Varying a minibinder against a DUF4252 domain-containing protein

A phenylalanine stands on a helix of our target, a DUF4252 domain-containing protein, with a second phenylalanine right beside it. The mostly helical site around this aromatic pair mixes leucines and tyrosines with charged side chains.

The target sequence is: MNHKILGLFSLLILSAVAYAQTGMDSTTAASPVKTLTLKQYNTYLNGPDLSALALPATMNDYPMPDRVLKLQRELKLTAAQVDKVKGINSYLQLKKTEIGQSIIRNEKALDRLFSTHKVDDGNIIFFATQSGSYQGEYRTAVLSACYNTYKVLTPVQLSTLRGLKNHN

The starting minibinder, with 87 residues and three helices, is: EEERERERDRYMEKLVLGFEPDTLEQMAKMAAERLAQLEANLAAYRKYLRESGGDDNDEGLKLIREEVEAEAKELARAKRRSEKAKQ

Computed backbone of the complex, before any changes:
């Protein structure tokens, strides 16, 4: 392979890596917590992209409340249904924000213990167990929101929702 | 930072304005259960420290107490929201 082809190939690889890093730049900019990207930090605080945590529900036609609200016209939601799903979504956002603070605090504590070499078996167990508990509560809030949203919708509305998913 | 914390607090207060009293009471119960578990785990760590020769100046104990205190403050907020909604 001559120098020009090798240099062009290297530039293409660097561009792909830079594009991936550019896609991560909105998530890899400095965050208040060293162990979290800015995207991870904001996800715990503001709760946007939870699709992986909701997958057992959304793959089985238990929709996220925000998706139902976006499709309220297509689903012909009543005013009462919109109010209920808005309440479910607001409760989800509140729980995500509350628990996200706890997850972030937990990460800061672990960073402090390891960086100061004050970690021991007892405090590893404390914070690691509590992290699992916070993460479980976080996922419970997401899955419960999907379950409760499902219960608001009629069988016809659920059928309509499945049709939109399959066509798109 | 303190500004991010203040913005987060304002956001949460706006969200709770629309909640039913029963919902706010349930949130206070969940916060109380979370705190009770943390206090039990703090007691377990104190036992570990005693058996390991540690004392009240242990950095791990300090951070665990801060975790318990932070969750106690969240419970206090949840109780105030629940009490205000009953008025």
């Amino acid at each position: 392979m001559n120098h020009k082809i090798l240099g062009l190939f290297s530039l293409l690889i660097l561009s792909a890596v830079a594009y991936a890093q550019t896609g991560m730049d909105s998530t890899t900019a400095a965050s208040p917590v060293k162990t979290l990207t800015l995207k991870q930090y904001n996800t715990y605080l503001n709760g946007p992209d939870l699709s992986a945590l909701a997958l057992p529900a959304t793959m089985n036609d238990y929709p996220m409340p925000d998706r139902v609200l976006k499709l309220q016209r297509e689903l012909k939601l009543t005013a009462a249904q919109v109010d209920k799903v808005k309440g479910i979504n607001s409760y989800l956002q509140l729980k995500k924000t509350e628990i996200g603070q706890s997850i972030i605090r937990n990460e800061k504590a672990l960073d402090r213990l390891f960086s100061t070499h004050k970690v021991d078996d007892g405090n590893i167990i404390f914070f690691a167990t509590q992290s699992g508990s916070y993460q479980g509560e976080y996922r419970t809030a997401v899955l419960s929101a999907c379950y409760n949203t499902y219960k608001v919708l009629t069988p016809v509305q659920l059928s309509t929702l499945r049709g939109l998913k399959n066509h798109n | 930072e303190e500004e991010r914390e203040r913005e987060r607090d304002r956001y949460m207060e706006k969200l709770v304005l629309g909640f039913e009293p029963d919902t706010l009471e349930q949130m206070a119960k969940m916060a109380a259960e979370r705190l009770a578990q943390l206090e039990a785990n703090l007691a377990a760590y104190r036992k570990y420290l005693r058996e390991s020769g540690g004392d009240d100046n242990d950095e791990g104990l300090k951070l665990i107490r801060e975790e318990v205190e932070a969750e106690a403050k969240e419970l206090a907020r949840a109780k105030r929201r629940s009490e205000k909604a009953k008025q």

Every structure and binding effect described here is predicted by computer, and none has been measured at the bench. Each design mutates the template, meaning the best binder so far, and is compared with it. Mutations are always in the binder.

What happens if we change valine 16 to alanine, methionine 30 to glutamine and alanine 40 to leucine together? Val16, in the first helix, rests against the target's Leu94. In the second helix, Met30 grazes the target's Tyr91 and Lys95, while Ala40 makes no lasting contact.

Result: Predicted affinity is much higher, and this design becomes the template. Gln30 forms a hydrogen bond to the target's Lys95, and neither Ala16 nor Leu40 keeps in touch with the target. An amide plausibly suits a neighboring lysine better than methionine does, but the three mutations arrive together, so none can take the credit alone.

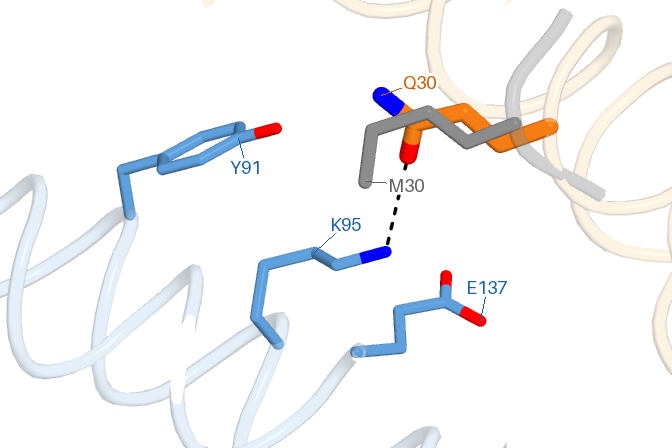
Methionine 30 to glutamine, with the old side chain in gray, the new one in orange and the target's Tyr91, Lys95 and Glu137 in blue. Dashes in these pictures mark polar contacts in a single prediction; the discussion ignores those that don't recur across predictions.

What does arginine 81 to leucine do? Arg81 lies in the third helix and has no consistent partner on the target in this template.

Result: Predicted affinity is about the same, so the template keeps its arginine. Leu81 does not engage the target either, which probably explains why the lost charge matters so little.

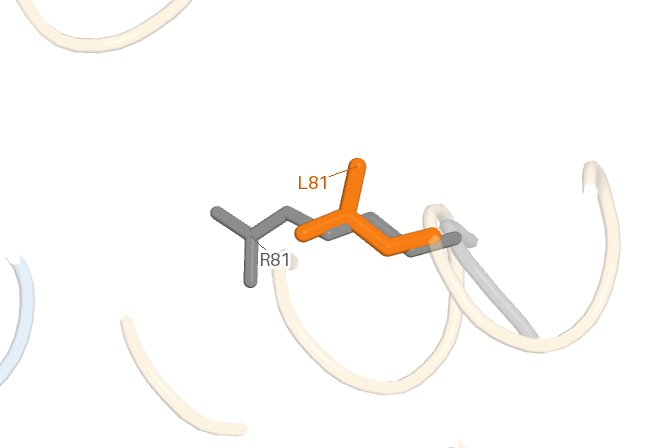
Arginine 81 to leucine, with no target residue near enough to draw.

How does asparagine 41 to glycine fare? Asn41, in the second helix, lies against the target's Phe126.

Result: The design is predicted to bind more tightly and becomes the template. Gly41 only brushes that ring, and the binder's Glu71 stops packing against the target's Tyr134, so the contacts do not explain the gain. One possibility is that a polar amide is an awkward neighbor for the hydrophobic ring.

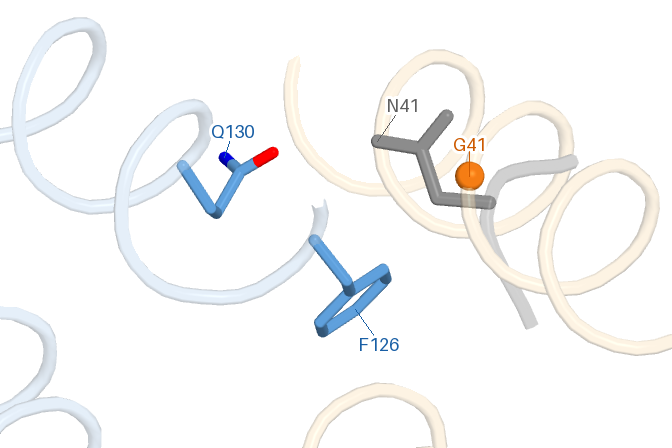
Asparagine 41 to glycine, beside the target's Phe126 and Gln130.

What if we change glutamate 67 to aspartate? From the third helix, Glu67 packs against the target's Arg105, Phe126 and Phe127, while forming a salt bridge with Arg105 and a hydrogen bond to Tyr134.

Result: Predicted affinity is much lower, and the mutation is dropped. Asp67 keeps the salt bridge but loses the packing and the hydrogen bond. Aspartate has the same charge on a chain one carbon shorter, which suggests that this position needs reach as well as charge.

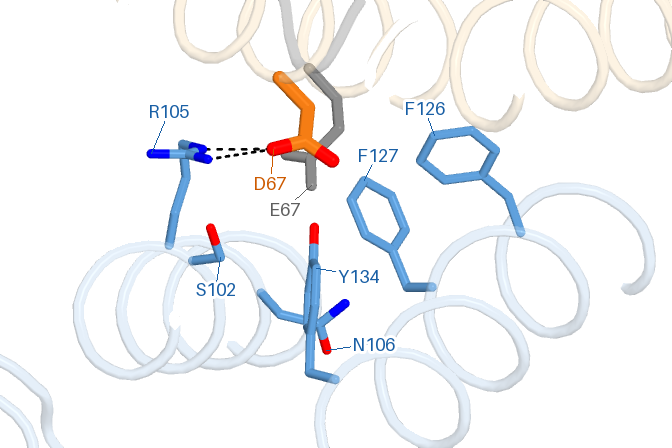
Glutamate 67 to aspartate, among target residues including Arg105, Phe126, Phe127 and Tyr134.

What comes of combining arginine 34 to asparagine, glutamate 67 to glutamine and alanine 70 to glutamine? Arg34, in the second helix, forms salt bridges with the target's Glu98 and Glu137, leans on Tyr134 and sits near the like charge of Lys95. Glu67 holds the contacts just described, and Ala70 touches the target's Arg105.

Result: This design is predicted to bind more weakly, so the template stands. Asn34 hydrogen-bonds to the target's Glu137, and Gln70 still touches its Arg105. Gln67 hydrogen-bonds to the target's Asn106 and Tyr134 and packs against Phe127. The salt bridges from binder positions 34 and 67 are gone, a likely cost, though the three effects cannot be separated.

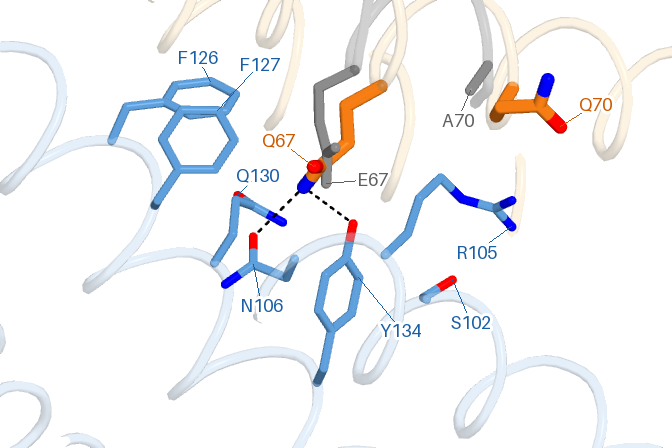
Glutamate 67 to glutamine and alanine 70 to glutamine, with target residues including Arg105, Asn106, Phe127 and Tyr134.

What is the effect of isoleucine 64 to asparagine? Ile64, in the third helix, sits against both rings of the target's aromatic pair, Phe126 and Phe127.

Result: The variant is predicted to bind far worse and is set aside. The modelled complex is too uncertain for its contacts to be read. A reasonable inference is that the two rings need a hydrophobic partner, which a small polar amide cannot supply.

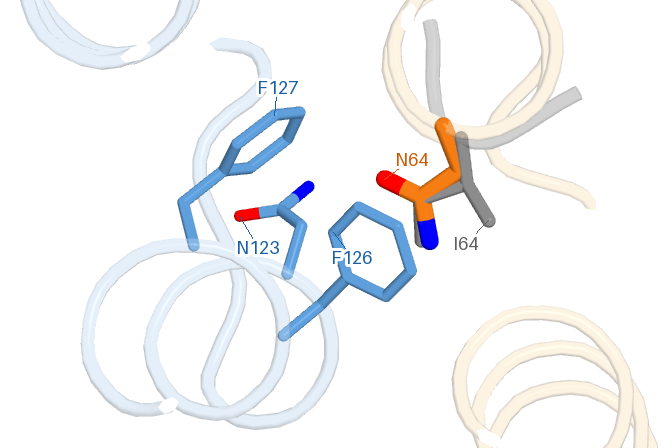
Isoleucine 64 to asparagine, with the target's Asn123, Phe126 and Phe127.

How do glutamate 59 to methionine, isoleucine 64 to leucine and glutamate 67 to glutamine act together? Glu59, early in the third helix, forms a salt bridge with the target's Arg112 and touches Lys118. Ile64 and Glu67 both meet the target's aromatic pair.

Result: Predicted affinity is far lower, and none of the three is kept. Met59 packs against the target's Leu113 and Lys118, Leu64 reaches only its Phe126, and Gln67 is left with a hydrogen bond to its Asn106. Giving up salt bridges along with packing on the target's Phe127 probably hurts, but no single mutation can be blamed.

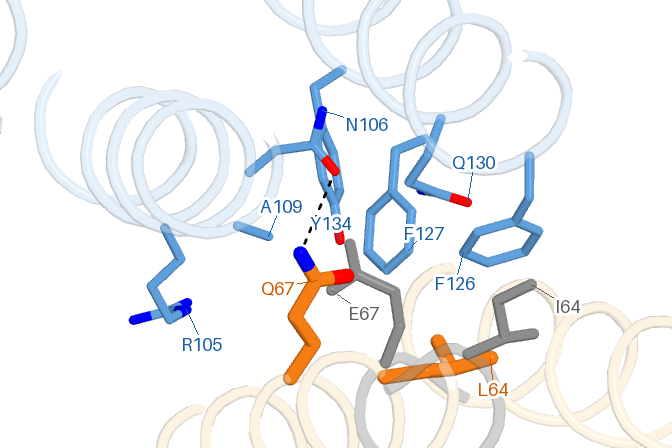
Glutamate 67 to glutamine and isoleucine 64 to leucine, with target residues including Arg105, Asn106, Phe126 and Phe127.

What about glutamate 1 to glutamine? Glu1, at the tip of the binder's chain, forms a salt bridge with the target's Lys108.

Result: Predicted binding hardly moves, and the template is unchanged. Gln1 only skims the target's Pro32, Tyr41 and Lys108. Chain ends tend to be mobile, so a salt bridge there may be worth little.

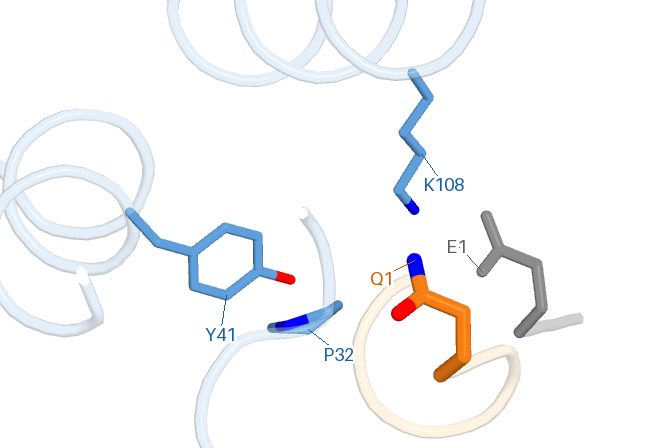
Glutamate 1 to glutamine, near the target's Pro32, Tyr41 and Lys108.

What follows from changing glutamate 59 to aspartate? Glu59 pairs with the target's Arg112 and lies against its Lys118.

Result: The design is predicted to bind about as well as the template, so Glu59 stays. Asp59 still touches the target's Lys118 and now makes its salt bridge there. One charged partner appears to stand in for the other.

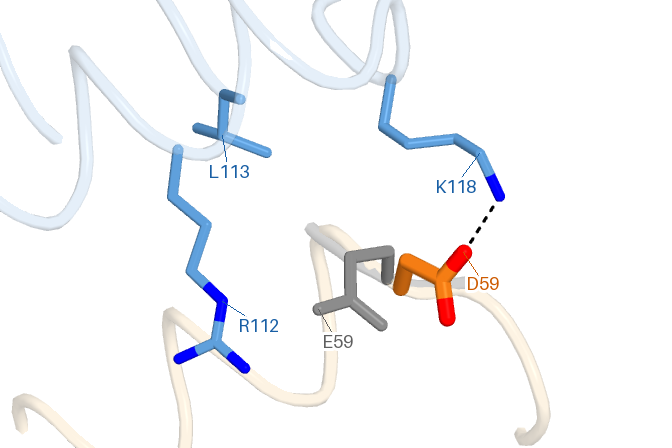
Glutamate 59 to aspartate, with the target's Arg112, Leu113 and Lys118.

How does the interface respond to glutamate 67 to arginine? Glu67 spans the target's Arg105, Tyr134 and both phenylalanines.

Result: This variant is predicted to bind much more weakly and is not kept. Arg67 still hydrogen-bonds to the target's Tyr134, but it loses the packing and puts a positive charge beside the target's Arg105. Repulsion in place of a salt bridge is a likely cause.

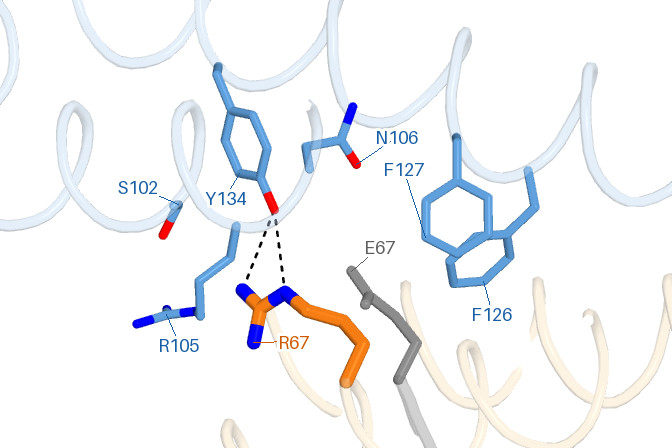
Glutamate 67 to arginine, among target residues including Arg105, Phe126, Phe127 and Tyr134.

What happens with leucine 15 to tryptophan? In this template, Leu15 on the first helix rests against the target's Gln93 and Leu94.

Result: Predicted affinity is lower, so the leucine remains. Trp15 keeps the target's Leu94 but trades Gln93 for Ser90, and the binder's Arg4 ends up near the like charge of the target's Lys108. The bulky ring may shift how this helix sits.

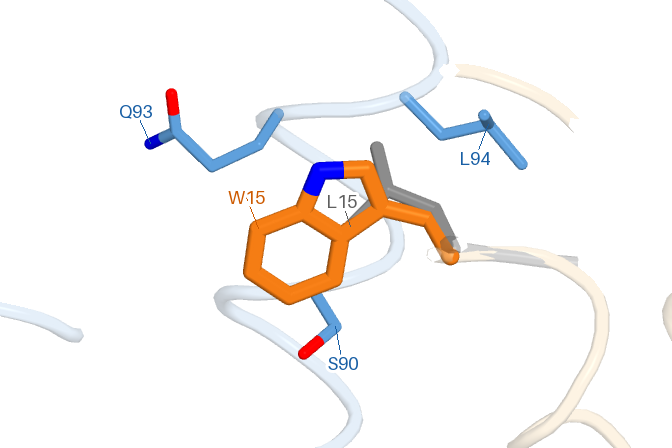
Leucine 15 to tryptophan, beside the target's Ser90, Gln93 and Leu94.

What does leucine 63 to glutamate bring? Leu63, in the third helix, nestles among the target's Ala109, Arg112, Leu113 and Phe127.

Result: The design is predicted to bind much worse, and the template holds. Glu63 touches the same residues and even adds a salt bridge with the target's Arg112, though some packing elsewhere is lost. Burying a charge among mostly hydrophobic neighbors probably costs more than the salt bridge repays.

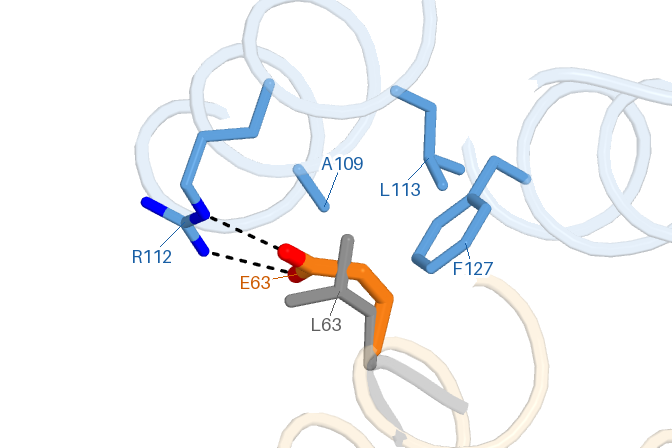
Leucine 63 to glutamate, with the target's Ala109, Arg112, Leu113 and Phe127.

What if we mutate phenylalanine 19 to valine? Phe19, in the loop after the first helix, contacts the target's Ser90, Tyr91 and Leu94.

Result: Predicted affinity is higher, and Val19 joins the template. It keeps the target's Ser90 and Tyr91 and lets go of Leu94, while the binder's Glu71 regains its packing against the target's Tyr134. A smaller side chain may let the binder settle more comfortably, although the contacts alone do not establish this.

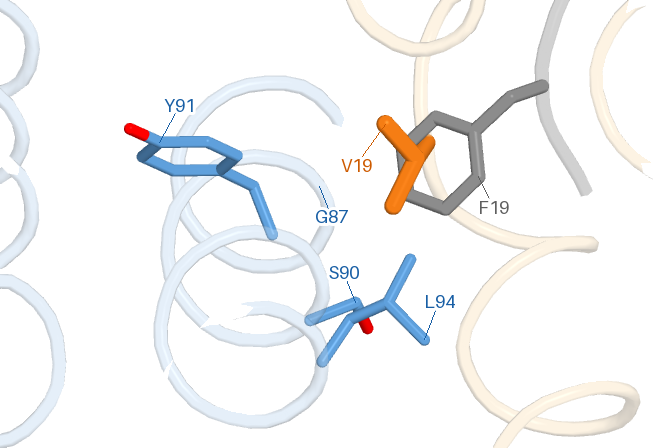
Phenylalanine 19 to valine, with the target's Gly87, Ser90, Tyr91 and Leu94.

How does glycine 18 to histidine compare? Gly18 ends the first helix, in faint contact with the target's Gly87 and Ser90.

Result: There is no appreciable change in predicted affinity, and Gly18 is retained. His18 meets the same residues just as lightly, suggesting a position on the rim with room to spare.

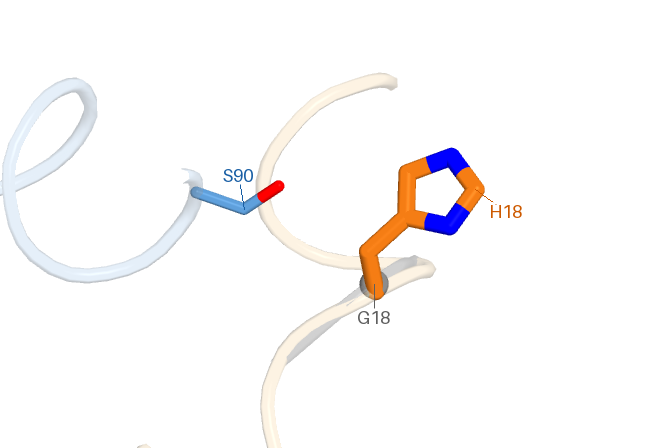
Glycine 18 to histidine near the target's Ser90, with the old binder overlaid on the new pose.

What is the effect of leucine 15 to methionine? Leu15 still lies against the target's Gln93 and Leu94.

Result: The two designs are predicted to bind about equally, so the template keeps leucine. Met15 has the same partners. Together with the tryptophan variant, this suggests that a medium-sized hydrophobic side chain fits here.

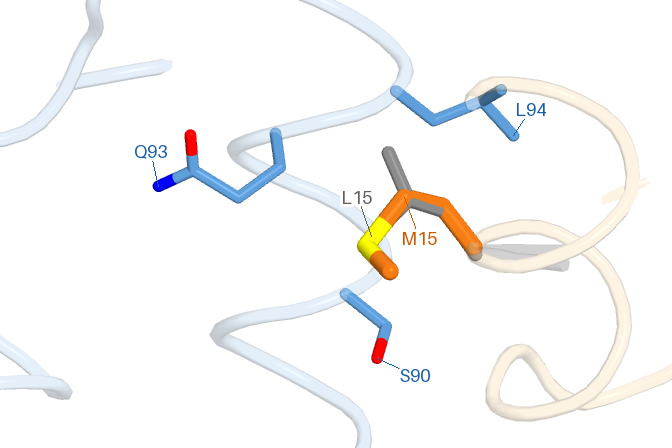
Leucine 15 to methionine, beside the target's Ser90, Gln93 and Leu94.

What happens when we change leucine 38 to alanine? Leu38, in the second helix, packs against the target's Phe126 and Gln130.

Result: Predicted affinity stays roughly level, and the mutation is not carried forward. Ala38 scarcely reaches either residue, while the binder's Glu67 gains packing against the target's Tyr134. The leucine's contacts may contribute little, or small adjustments nearby may offset their loss.

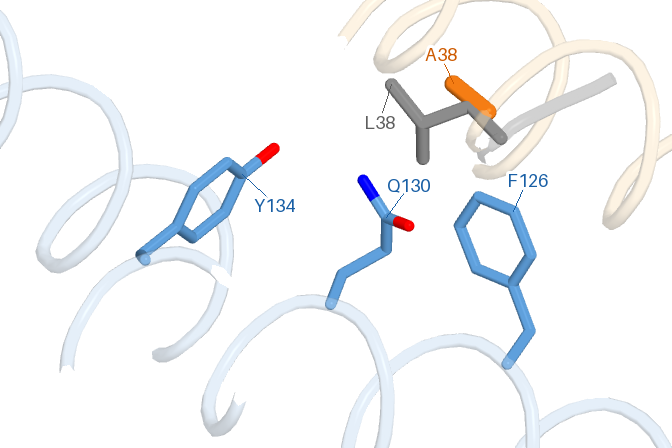
Leucine 38 to alanine, with the target's Phe126, Gln130 and Tyr134.

What does arginine 81 to leucine do in the current template? With Gly41 and Val19 in place, the binder's Arg81 now lies against the target's Leu94.

Result: The design is predicted to bind better and becomes the template. Leu81 itself only grazes that leucine. Elsewhere, the binder's Arg8 gains a hydrogen bond to the backbone of the target's Glu98, and the binder's Met27 shifts its packing from the target's Lys95 to Glu98. The benefit may therefore be indirect, and since the same mutation is neutral in the earlier template, it seems to depend on the surrounding sequence.

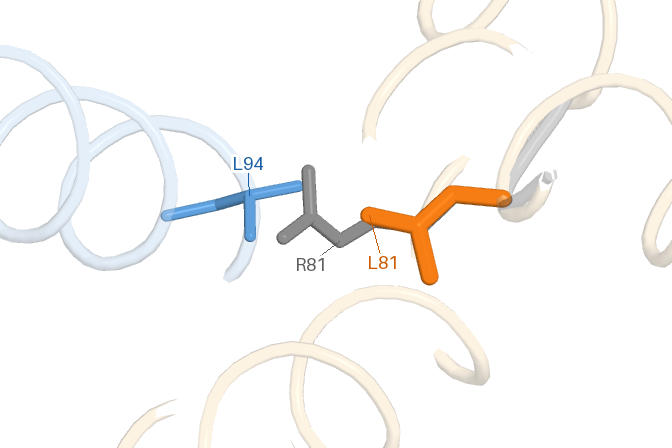
Arginine 81 to leucine, beside the target's Leu94.

This last design is the best of the series, with a confidently modelled interface and a much higher predicted affinity than the start. It carries valine 16 to alanine, phenylalanine 19 to valine, methionine 30 to glutamine, alanine 40 to leucine, asparagine 41 to glycine and arginine 81 to leucine.

Its sequence is: EEERERERDRYMEKLALGVEPDTLEQMAKQAAERLAQLELGLAAYRKYLRESGGDDNDEGLKLIREEVEAEAKELARAKRLSEKAKQ

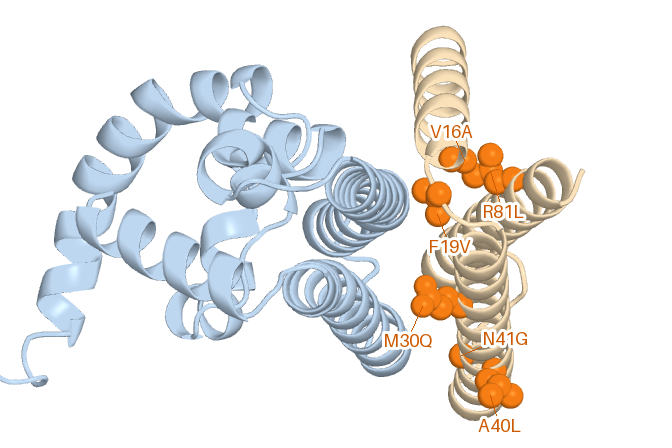
The whole final complex, with the target in pale blue, the binder in pale orange and the side chains that differ from the start as orange spheres.

So what does this target want from a binder? Above all, the predictions favor three residues on the binder's third helix. Hydrophobic Leu63 and Ile64 cover the target's Ala109, Leu113, Phe126 and Phe127. Glu67 has the charge to pair with the target's Arg105 and the length to reach its Tyr134.

Around the target's Tyr91 and Leu94, the predictions favor modest hydrophobic side chains: leucine or methionine at binder position 15, and valine over phenylalanine at 19. They also prefer glycine to asparagine at 41 and, in the later template only, leucine to arginine at 81. Gln30 is favored as part of a group with Ala16 and Leu40. Binder positions 1, 18, 38 and 59 tolerate the single mutations tried.

The changes to avoid, on these predictions, are tryptophan at binder position 15, a negative charge at 63, a polar amide at 64, and a shorter or positively charged side chain at 67. Both combinations containing Gln67 also lower predicted affinity, leaving glutamate as the favored choice there.